# Side-chain substitutions in a minibinder against immunity protein 51

The target was immunity protein 51 of a polymorphic toxin system from Chryseobacterium.

Target sequence: MGIILNNNVVWGPKKAISEAFFEDISYIIKDKKDYDILQLEIDKSIFYYTWTLDYRNKSLSDLLLFSSLVDMLIEKFDEIYEDRLNENIIQVYKSSISDLRNILIKSIENY

Starting minibinder: HMSFFEQRRIQRMLRVLREALQAYKNGDKEEMAQAAGNMLNADDEDDDDEEENKRKPGESPEQFITRLFKKKLRKKPEIYQQMYNEFLAVVQ

Predicted complex (target, then binder):
């Protein structure tokens, strides 16, 4: 479970973090028309309990759209978790999202 | 008693179950079995036999999910009893 990128680069954090991530990005893009197709993919993954997005056969524009979503989560993270930021699991989650962003930047650069 | 992420996980399992049960009510029994089965099997960290978790030949959607729930109830009744009760209310 996690995010699969080109050259089989995988972001696969612990189950609890993957599940939180998919729920958080699903919420962030609610009612954002540019994300309608991605919204369906995320929600289908939640419903069928697969918790995976596979970018190996997707376009650069699909990858850029997902990267913009990850940037939005990073920007909103402290607001979402305001009263829990001192909890260890929340800091691990925040660090895991930073790792994903770094992997995405490299994937986009190497497209 | 439960951590934030653990409470969130239980709430999410309930949401997936309720959506699967709505699919069942709409006539999509196989969709219910796929979604609920995946949800129940994802929480089996100490599974002795992965083959036992698979759907058996001739097993109905309802029989399959009932069998998985009964396995979970033996180990963690406090988590799964409400979910099982909601399932039974729909499929009986």
């Amino acid at each position: 479970m996690g995010i699969i990128l080109n050259n089989n680069v995988v972001w696969g954090p612990k189950k609890a973090i993957s599940e939180a991530f998919f729920e958080d990005i699903s919420y962030i893009i609610k009612d954002k028309k540019d994300y309608d197709i991605l919204q369906l993919e995320i929600d289908k993954s939640i419903f069928y309990y697969t918790w995976t997005l596979d970018y190996r056969n997707k376009s650069l524009s699909d990858l850029l759209l997902f990267s913009s979503l990850v940037d939005m989560l990073i920007e909103k993270f402290d607001e979402i978790y305001e009263d829990r930021l001192n909890e260890n699991i929340i800091q691990v989650y925040k660090s895991s999202i930073s790792d994903l962003r770094n992997i995405l930047i490299k994937s986009i650069e190497n497209y | 008693h439960m951590s934030f992420f653990e409470q969130r996980r239980i709430q999410r399992m309930l949401r997936v179950l309720r959506e699967a049960l709505q699919a069942y009510k709409n006539g999509d029994k196989e969709e219910m079995a796929q979604a609920a089965g995946n949800m129940l099997n994802a929480d089996d960290e100490d599974d002795d036999d992965e083959e036992e978790n698979k759907r058996k030949p001739g097993e109905s959607p309802e029989q399959f999910i009932t069998r998985l729930f009964k396995k979970k109830l033996r180990k963690k009744p406090e988590i799964y009893q409400q979910m099982y009760n909601e399932f039974l209310a729909v499929v009986q």

All structures and changes in binding described here were computed predictions, and none was measured in the laboratory.

## The two binder helices and their target partners

The first design introduced Q34E+M39F into the starting binder, which served as the template, meaning the best design so far. In binder helix 2, Q34 lay against target Y48 and M39 against target Y49. The pair was predicted to be harmful. Both new residues kept those partners and binder V16 reached target F47, but binder F5 lost target I17. A charge beside one tyrosine or a rigid ring beside the other may have fitted poorly.

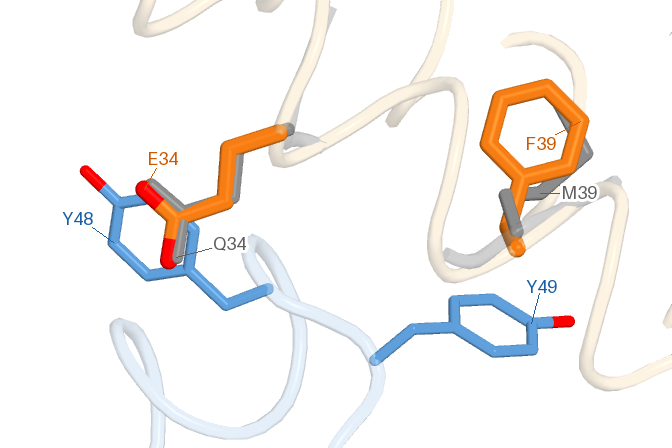
Q34E+M39F beside target Y48 and Y49, with old side chains in gray, new ones in orange and target residues in blue. In every panel, a dashed line is a polar contact in that particular model; the description keeps to bonds found in a majority of the models.

F5S+N38Q altered both helices. Binder F5, in helix 1, rested on a largely hydrophobic patch of target A16, I17, A20, I89, I90 and Y93, while binder N38 hydrogen-bonded to the backbone of target Y48. The result was a large predicted loss, and the binder could not be placed reliably. Serine probably left the patch uncovered, and the longer glutamine may have misplaced the hydrogen-bonding amide.

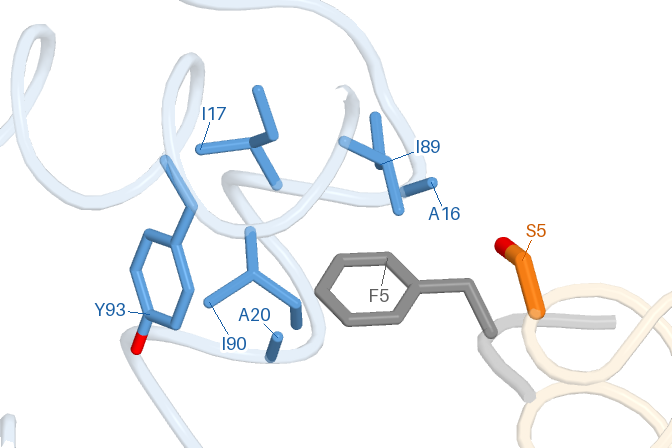
F5S laid onto the template's pose, with target A16, I17, A20, I89, I90 and Y93.

R8F+V16E changed two residues of helix 1. Binder R8 touched target A20, formed salt bridges with target E23 and D24, and hydrogen-bonded to target Y81; binder V16 touched target Y49. This design was predicted to bind far worse, and its position on the target was uncertain. Phenylalanine cannot pair with carboxylates, and glutamate may have been unwelcome at a nonpolar contact.

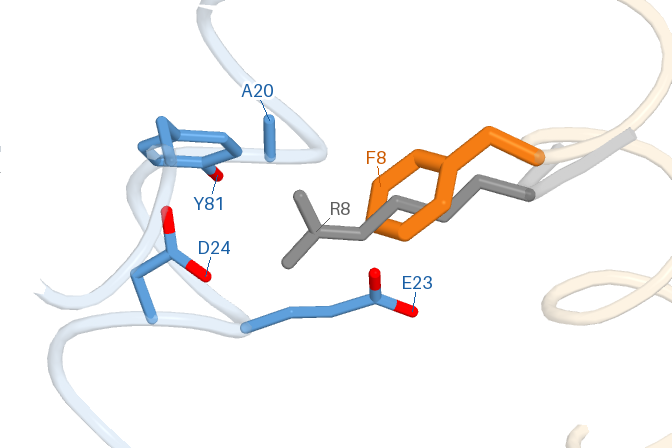
R8F laid onto the template's pose, with target A20, E23, D24 and Y81.

R8Q+M13V replaced the same salt-bridging arginine together with binder M13, which only grazed target Y49. A predicted loss followed. Q8 held no consistent contact, V13 remained marginal, and binder A35 gained target Y48. The vanished arginine network was the likelier cause, since glutamine is shorter and uncharged.

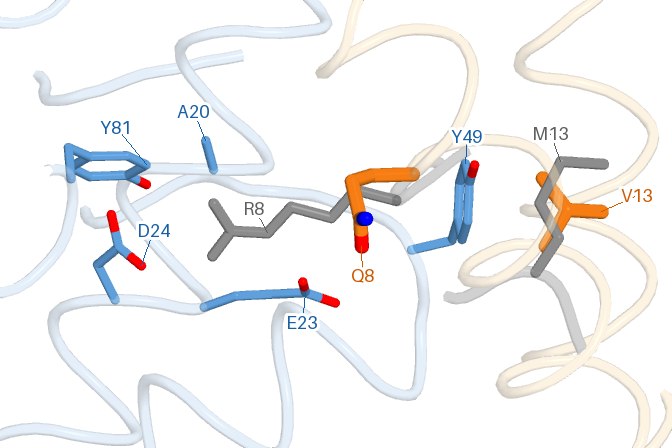
R8Q+M13V with target A20, E23, D24, Y49 and Y81.

In E19V+A20G, both binder residues faced target F47 from helix 1, E19 lying against the ring and A20 just brushing it. The combination was predicted to be very harmful and gave no dependable binding geometry. Valine and glycine both favor helices less than the residues they replaced, so this stretch may have been destabilized.

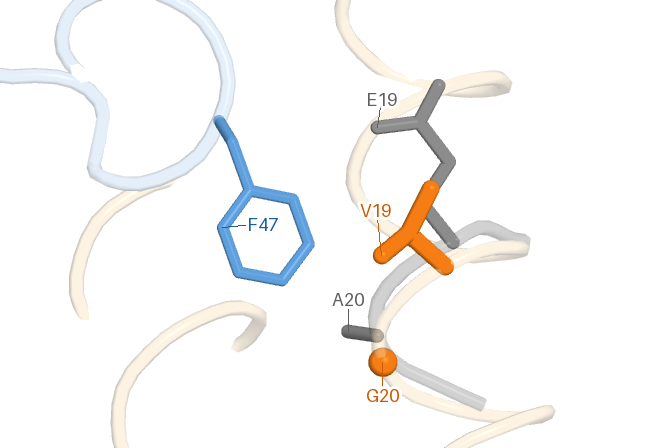
E19V+A20G beside target F47.

R8N+A35P combined another replacement of the arginine that bridged target E23 and D24 with a change at binder A35, which sat against target F47 in helix 2. Predicted binding fell sharply. N8 made no lasting contact, and although P35 touched target F47 and Y48, binder E31 lost both. Proline, which lacks a backbone amide hydrogen, may have distorted the helix and compounded the loss of the salt bridges.

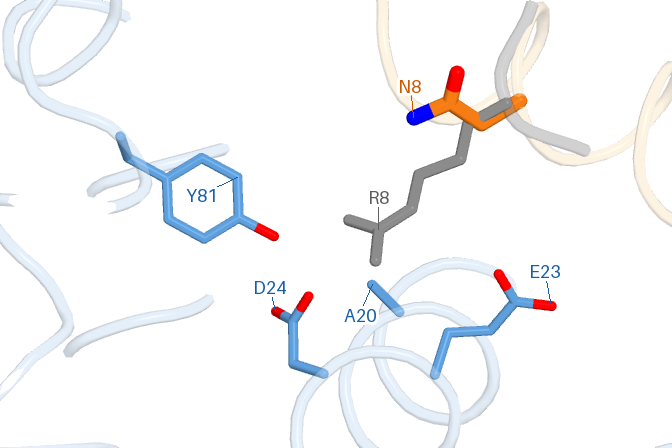
R8N with target A20, E23, D24 and Y81.

## The hydrophobic patch, the acidic cluster and target Y49

F5M+R12H exchanged the binder phenylalanine on the hydrophobic patch and binder R12, a helix 1 residue that formed salt bridges with target E19 and E23 and touched target W51. The design was predicted to bind much worse. M5 retained target A20, I89 and I90 but lost A16, I17 and Y93. H12 hydrogen-bonded to target E23 and touched I46, Y49 and W51, without any salt bridge. These new contacts apparently could not offset reduced coverage of the patch and the missing charge.

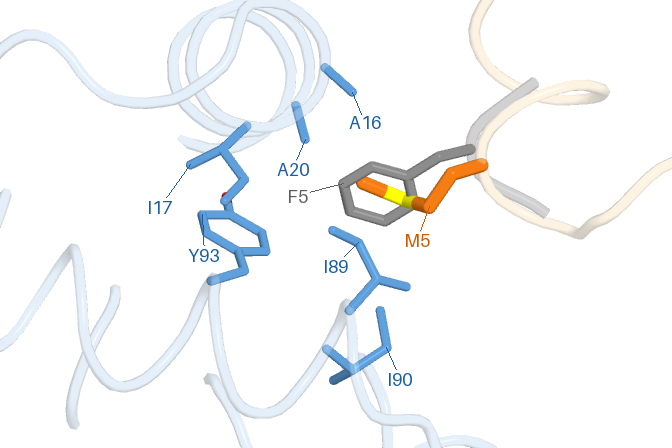
F5M with target A16, I17, A20, I89, I90 and Y93.

F4A+R12K replaced binder F4, which lay against target Y81 and R84 near the start of helix 1, and the arginine paired with target E19 and E23. The predicted loss was large, with no trustworthy placement of the binder. Alanine removed a broad contact surface, and lysine, although positive, lacks the flat guanidinium group that can engage several acceptors. Either could have been responsible.

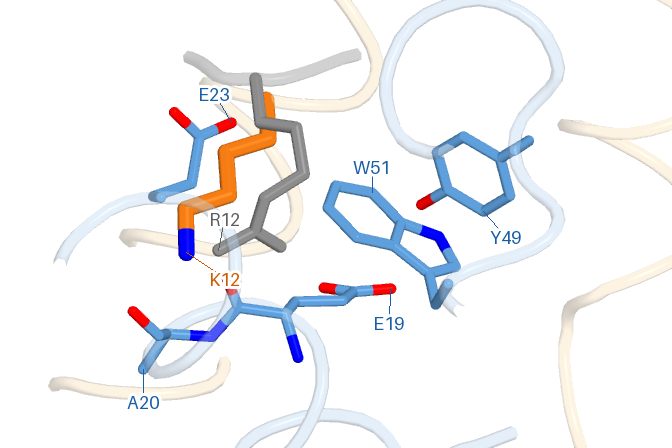
R12K with target E19, A20, E23, Y49 and W51.

V16W+A35M enlarged two small binder residues that touched target Y49 and F47, respectively. This was predicted to be strongly harmful, and the arrangement of the complex was left unresolved. The added bulk may have held the binder helices away from the target's rings.

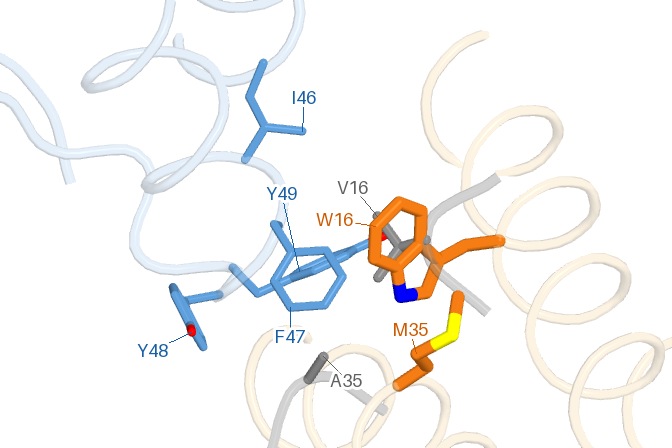
V16W+A35M with target I46, F47, Y48 and Y49.

F5M+A35G again put methionine in place of the binder ring on the hydrophobic patch, and removed the methyl group that met target F47. It too was predicted to bind far worse. M5 held only target I89 and G35 scarcely reached F47, although binder V16 and A20 now touched that ring. In both designs containing it, methionine covered less of the patch than phenylalanine, a plausible contributor to the losses.

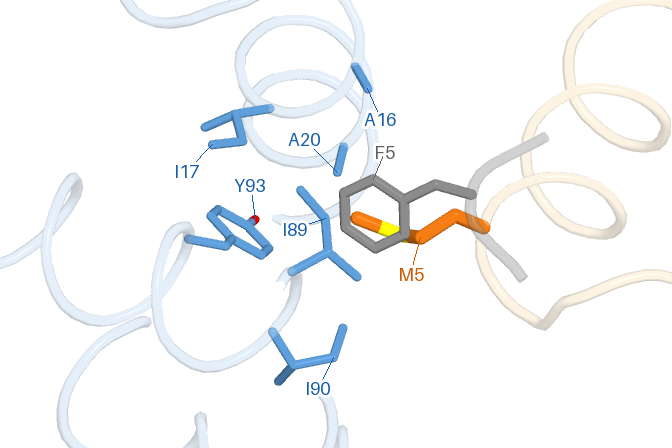
F5M with target A16, I17, A20, I89, I90 and Y93.

R12H+E19Y substituted the binder arginine that bridged target E19 and E23, along with the binder's own E19, next to target F47. A large predicted loss resulted, and no convincing bound orientation emerged. Mostly neutral histidine was probably a poor partner for the glutamates, while tyrosine may have crowded F47.

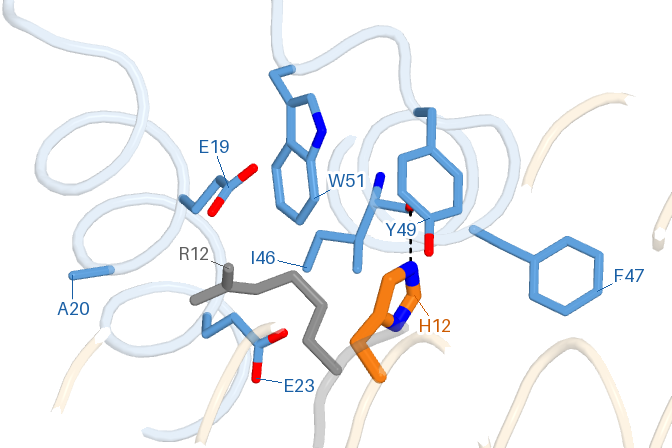
R12H with target E19, A20, E23, I46, F47, Y49 and W51.

V16I+A42I changed two binder residues touching target Y49; A42, in helix 2, also hydrogen-bonded through its backbone to target K15. The pair was predicted to be harmful. I16 kept Y49 and added target I46, while I42 touched K15 and Y49 but lost the hydrogen bond. Extra nonpolar contact may not have repaid the loss of that bond.

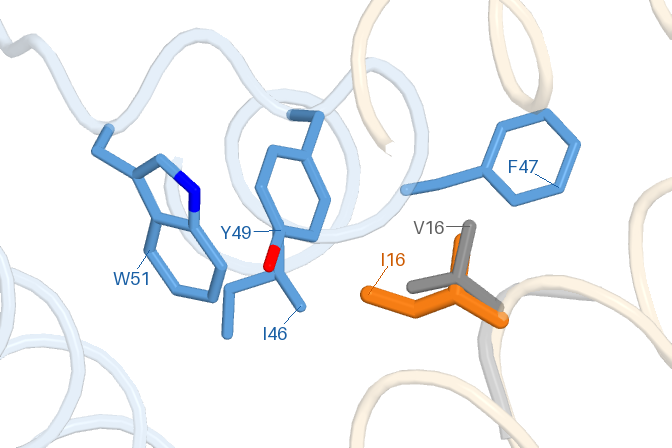
V16I with target I46, F47, Y49 and W51.

## Around target Y81, E19, F47 and Y48

F4E+N38F replaced the binder ring beside target Y81 and R84 and the asparagine bonded to the backbone of target Y48. Much weaker binding was predicted, and the binder's location was doubtful. Glutamate might have paired with R84, but it gave up the aromatic surface, and the phenylalanine side chain could not preserve the hydrogen bond.

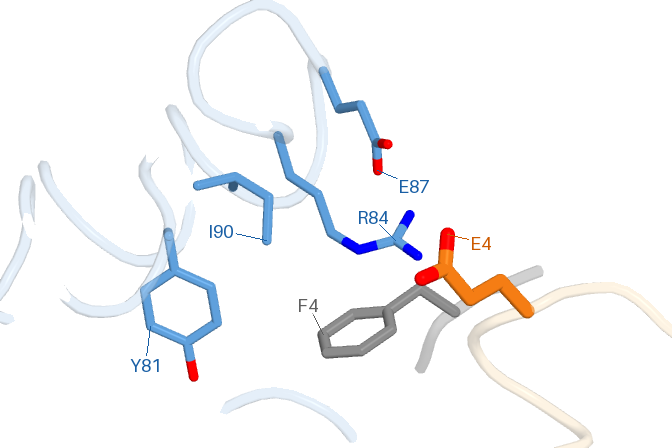
F4E laid onto the template's pose, with target Y81, R84, E87 and I90.

R9K+M32F involved binder R9, which only skimmed target E19 from helix 1, and binder M32, which had no regular target contact from helix 2. The design was predicted to bind better and became the template. Neither new residue touched the target consistently, although binder A20 settled against target F47. Direct contacts did not explain the gain, which may have reflected a small adjustment within the binder.

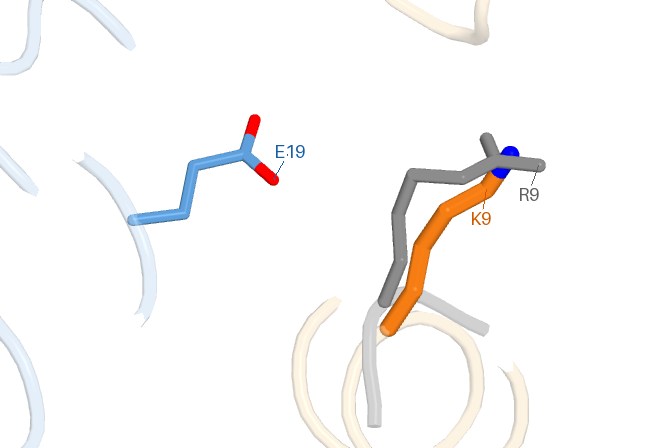
R9K near target E19.

F4Y+Q34I was built on this template, changing the binder residue against target Y81 and R84 and the one against target Y48. It gave a predicted gain and was carried forward. Both positions kept their partners. Tyrosine preserved the aromatic ring, and isoleucine may have offered Y48 a better nonpolar surface than glutamine, but the two contributions were not separated.

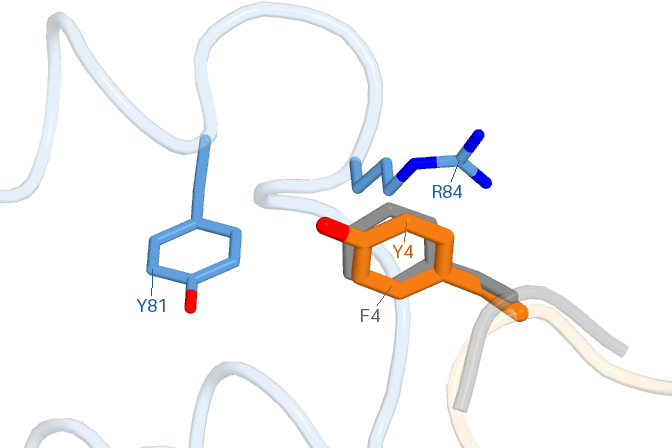
F4Y beside target Y81 and R84.

E31V was made alone. In the template, binder E31 in helix 2 touched target F47 and Y48 and hydrogen-bonded to Y48. The substitution was predicted to be helpful and joined the template. V31 kept both ring contacts without the hydrogen bond. A compact hydrophobic group probably suited this aromatic surface better than a carboxylate, which is costly to shield from water.

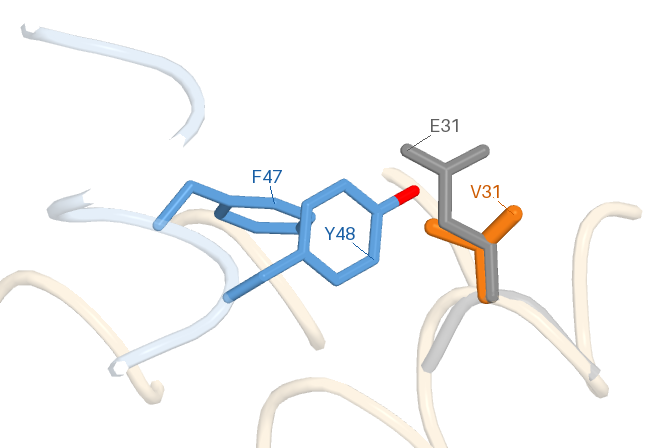
E31V beside target F47 and Y48.

A20L+I34V enlarged the binder alanine against target F47 and shortened the isoleucine against target Y48. The predicted loss was large, so the template stayed unchanged. L20 still touched F47, but V34 hardly reached Y48. Binder A35 shifted from target F47 to Y48, and binder R12 lost a contact it had acquired with target Y49. Leucine may have displaced the neighboring helix, while valine seemed too short to maintain the contact.

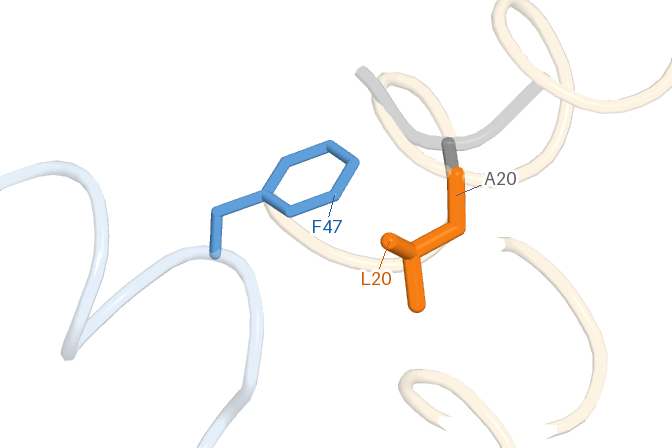
A20L beside target F47.

R8Y+E19K replaced the binder arginine engaging target A20, E23, D24 and Y81, and reversed the charge of the binder glutamate beside target F47. This design was predicted to bind far worse than the template. Y8 found no stable partner, whereas K19 kept F47. Binder H1 gained target Y27 and binder A35 gained target Y48, but binder R12 lost target Y49. As with the other replacements of R8, losing the salt bridges was a likely contributor.

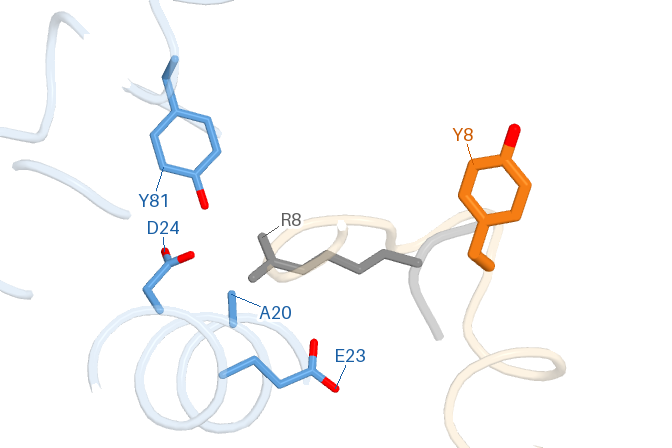
R8Y with target A20, E23, D24 and Y81.

## The complete interface

The best design carried F4Y+R9K+E31V+M32F+Q34I. It was predicted to bind far better than the starting binder, and its interface was modelled with confidence.

Final minibinder: HMSYFEQRKIQRMLRVLREALQAYKNGDKEVFAIAAGNMLNADDEDDDDEEENKRKPGESPEQFITRLFKKKLRKKPEIYQQMYNEFLAVVQ

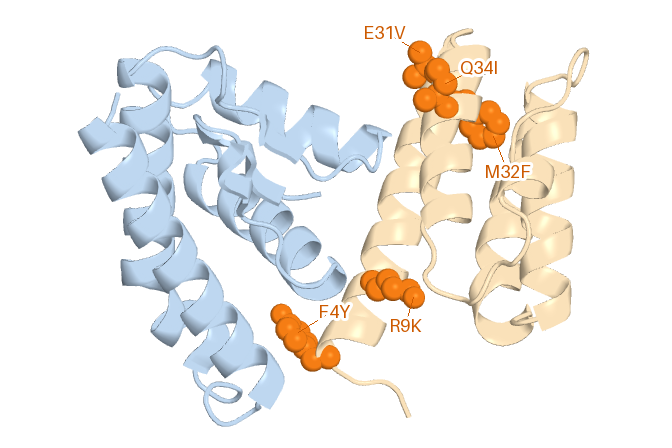
The final complex, with the target in pale blue, the binder in pale orange and side chains that differ from the start as orange spheres.

Along binder helix 1, the predictions favored an aromatic residue at position 4 against target Y81 and R84, and phenylalanine at position 5 against target A16, A20, I89 and I90. They favored arginines at 8 and 12 for the acidic cluster of target E19, E23 and D24. Binder R15 also paired with E23 but was never varied.

Around target F47, Y48 and Y49, the preferred binder residues were mostly compact and nonpolar: V16, A20, V31, I34 and A35. Binder E19 and M39 completed this surface, while N38 and the backbone of A42 supplied hydrogen bonds to target Y48 and K15.

The predictions argued against replacing R8 or R12, removing the rings at 4 and 5, enlarging positions 16, 20, 35 and 42, or placing glycine or proline in the contacting helices. Because only E31V was examined alone, the best-supported individual preference was for valine over glutamate beside target F47 and Y48; the others were inferred from paired substitutions.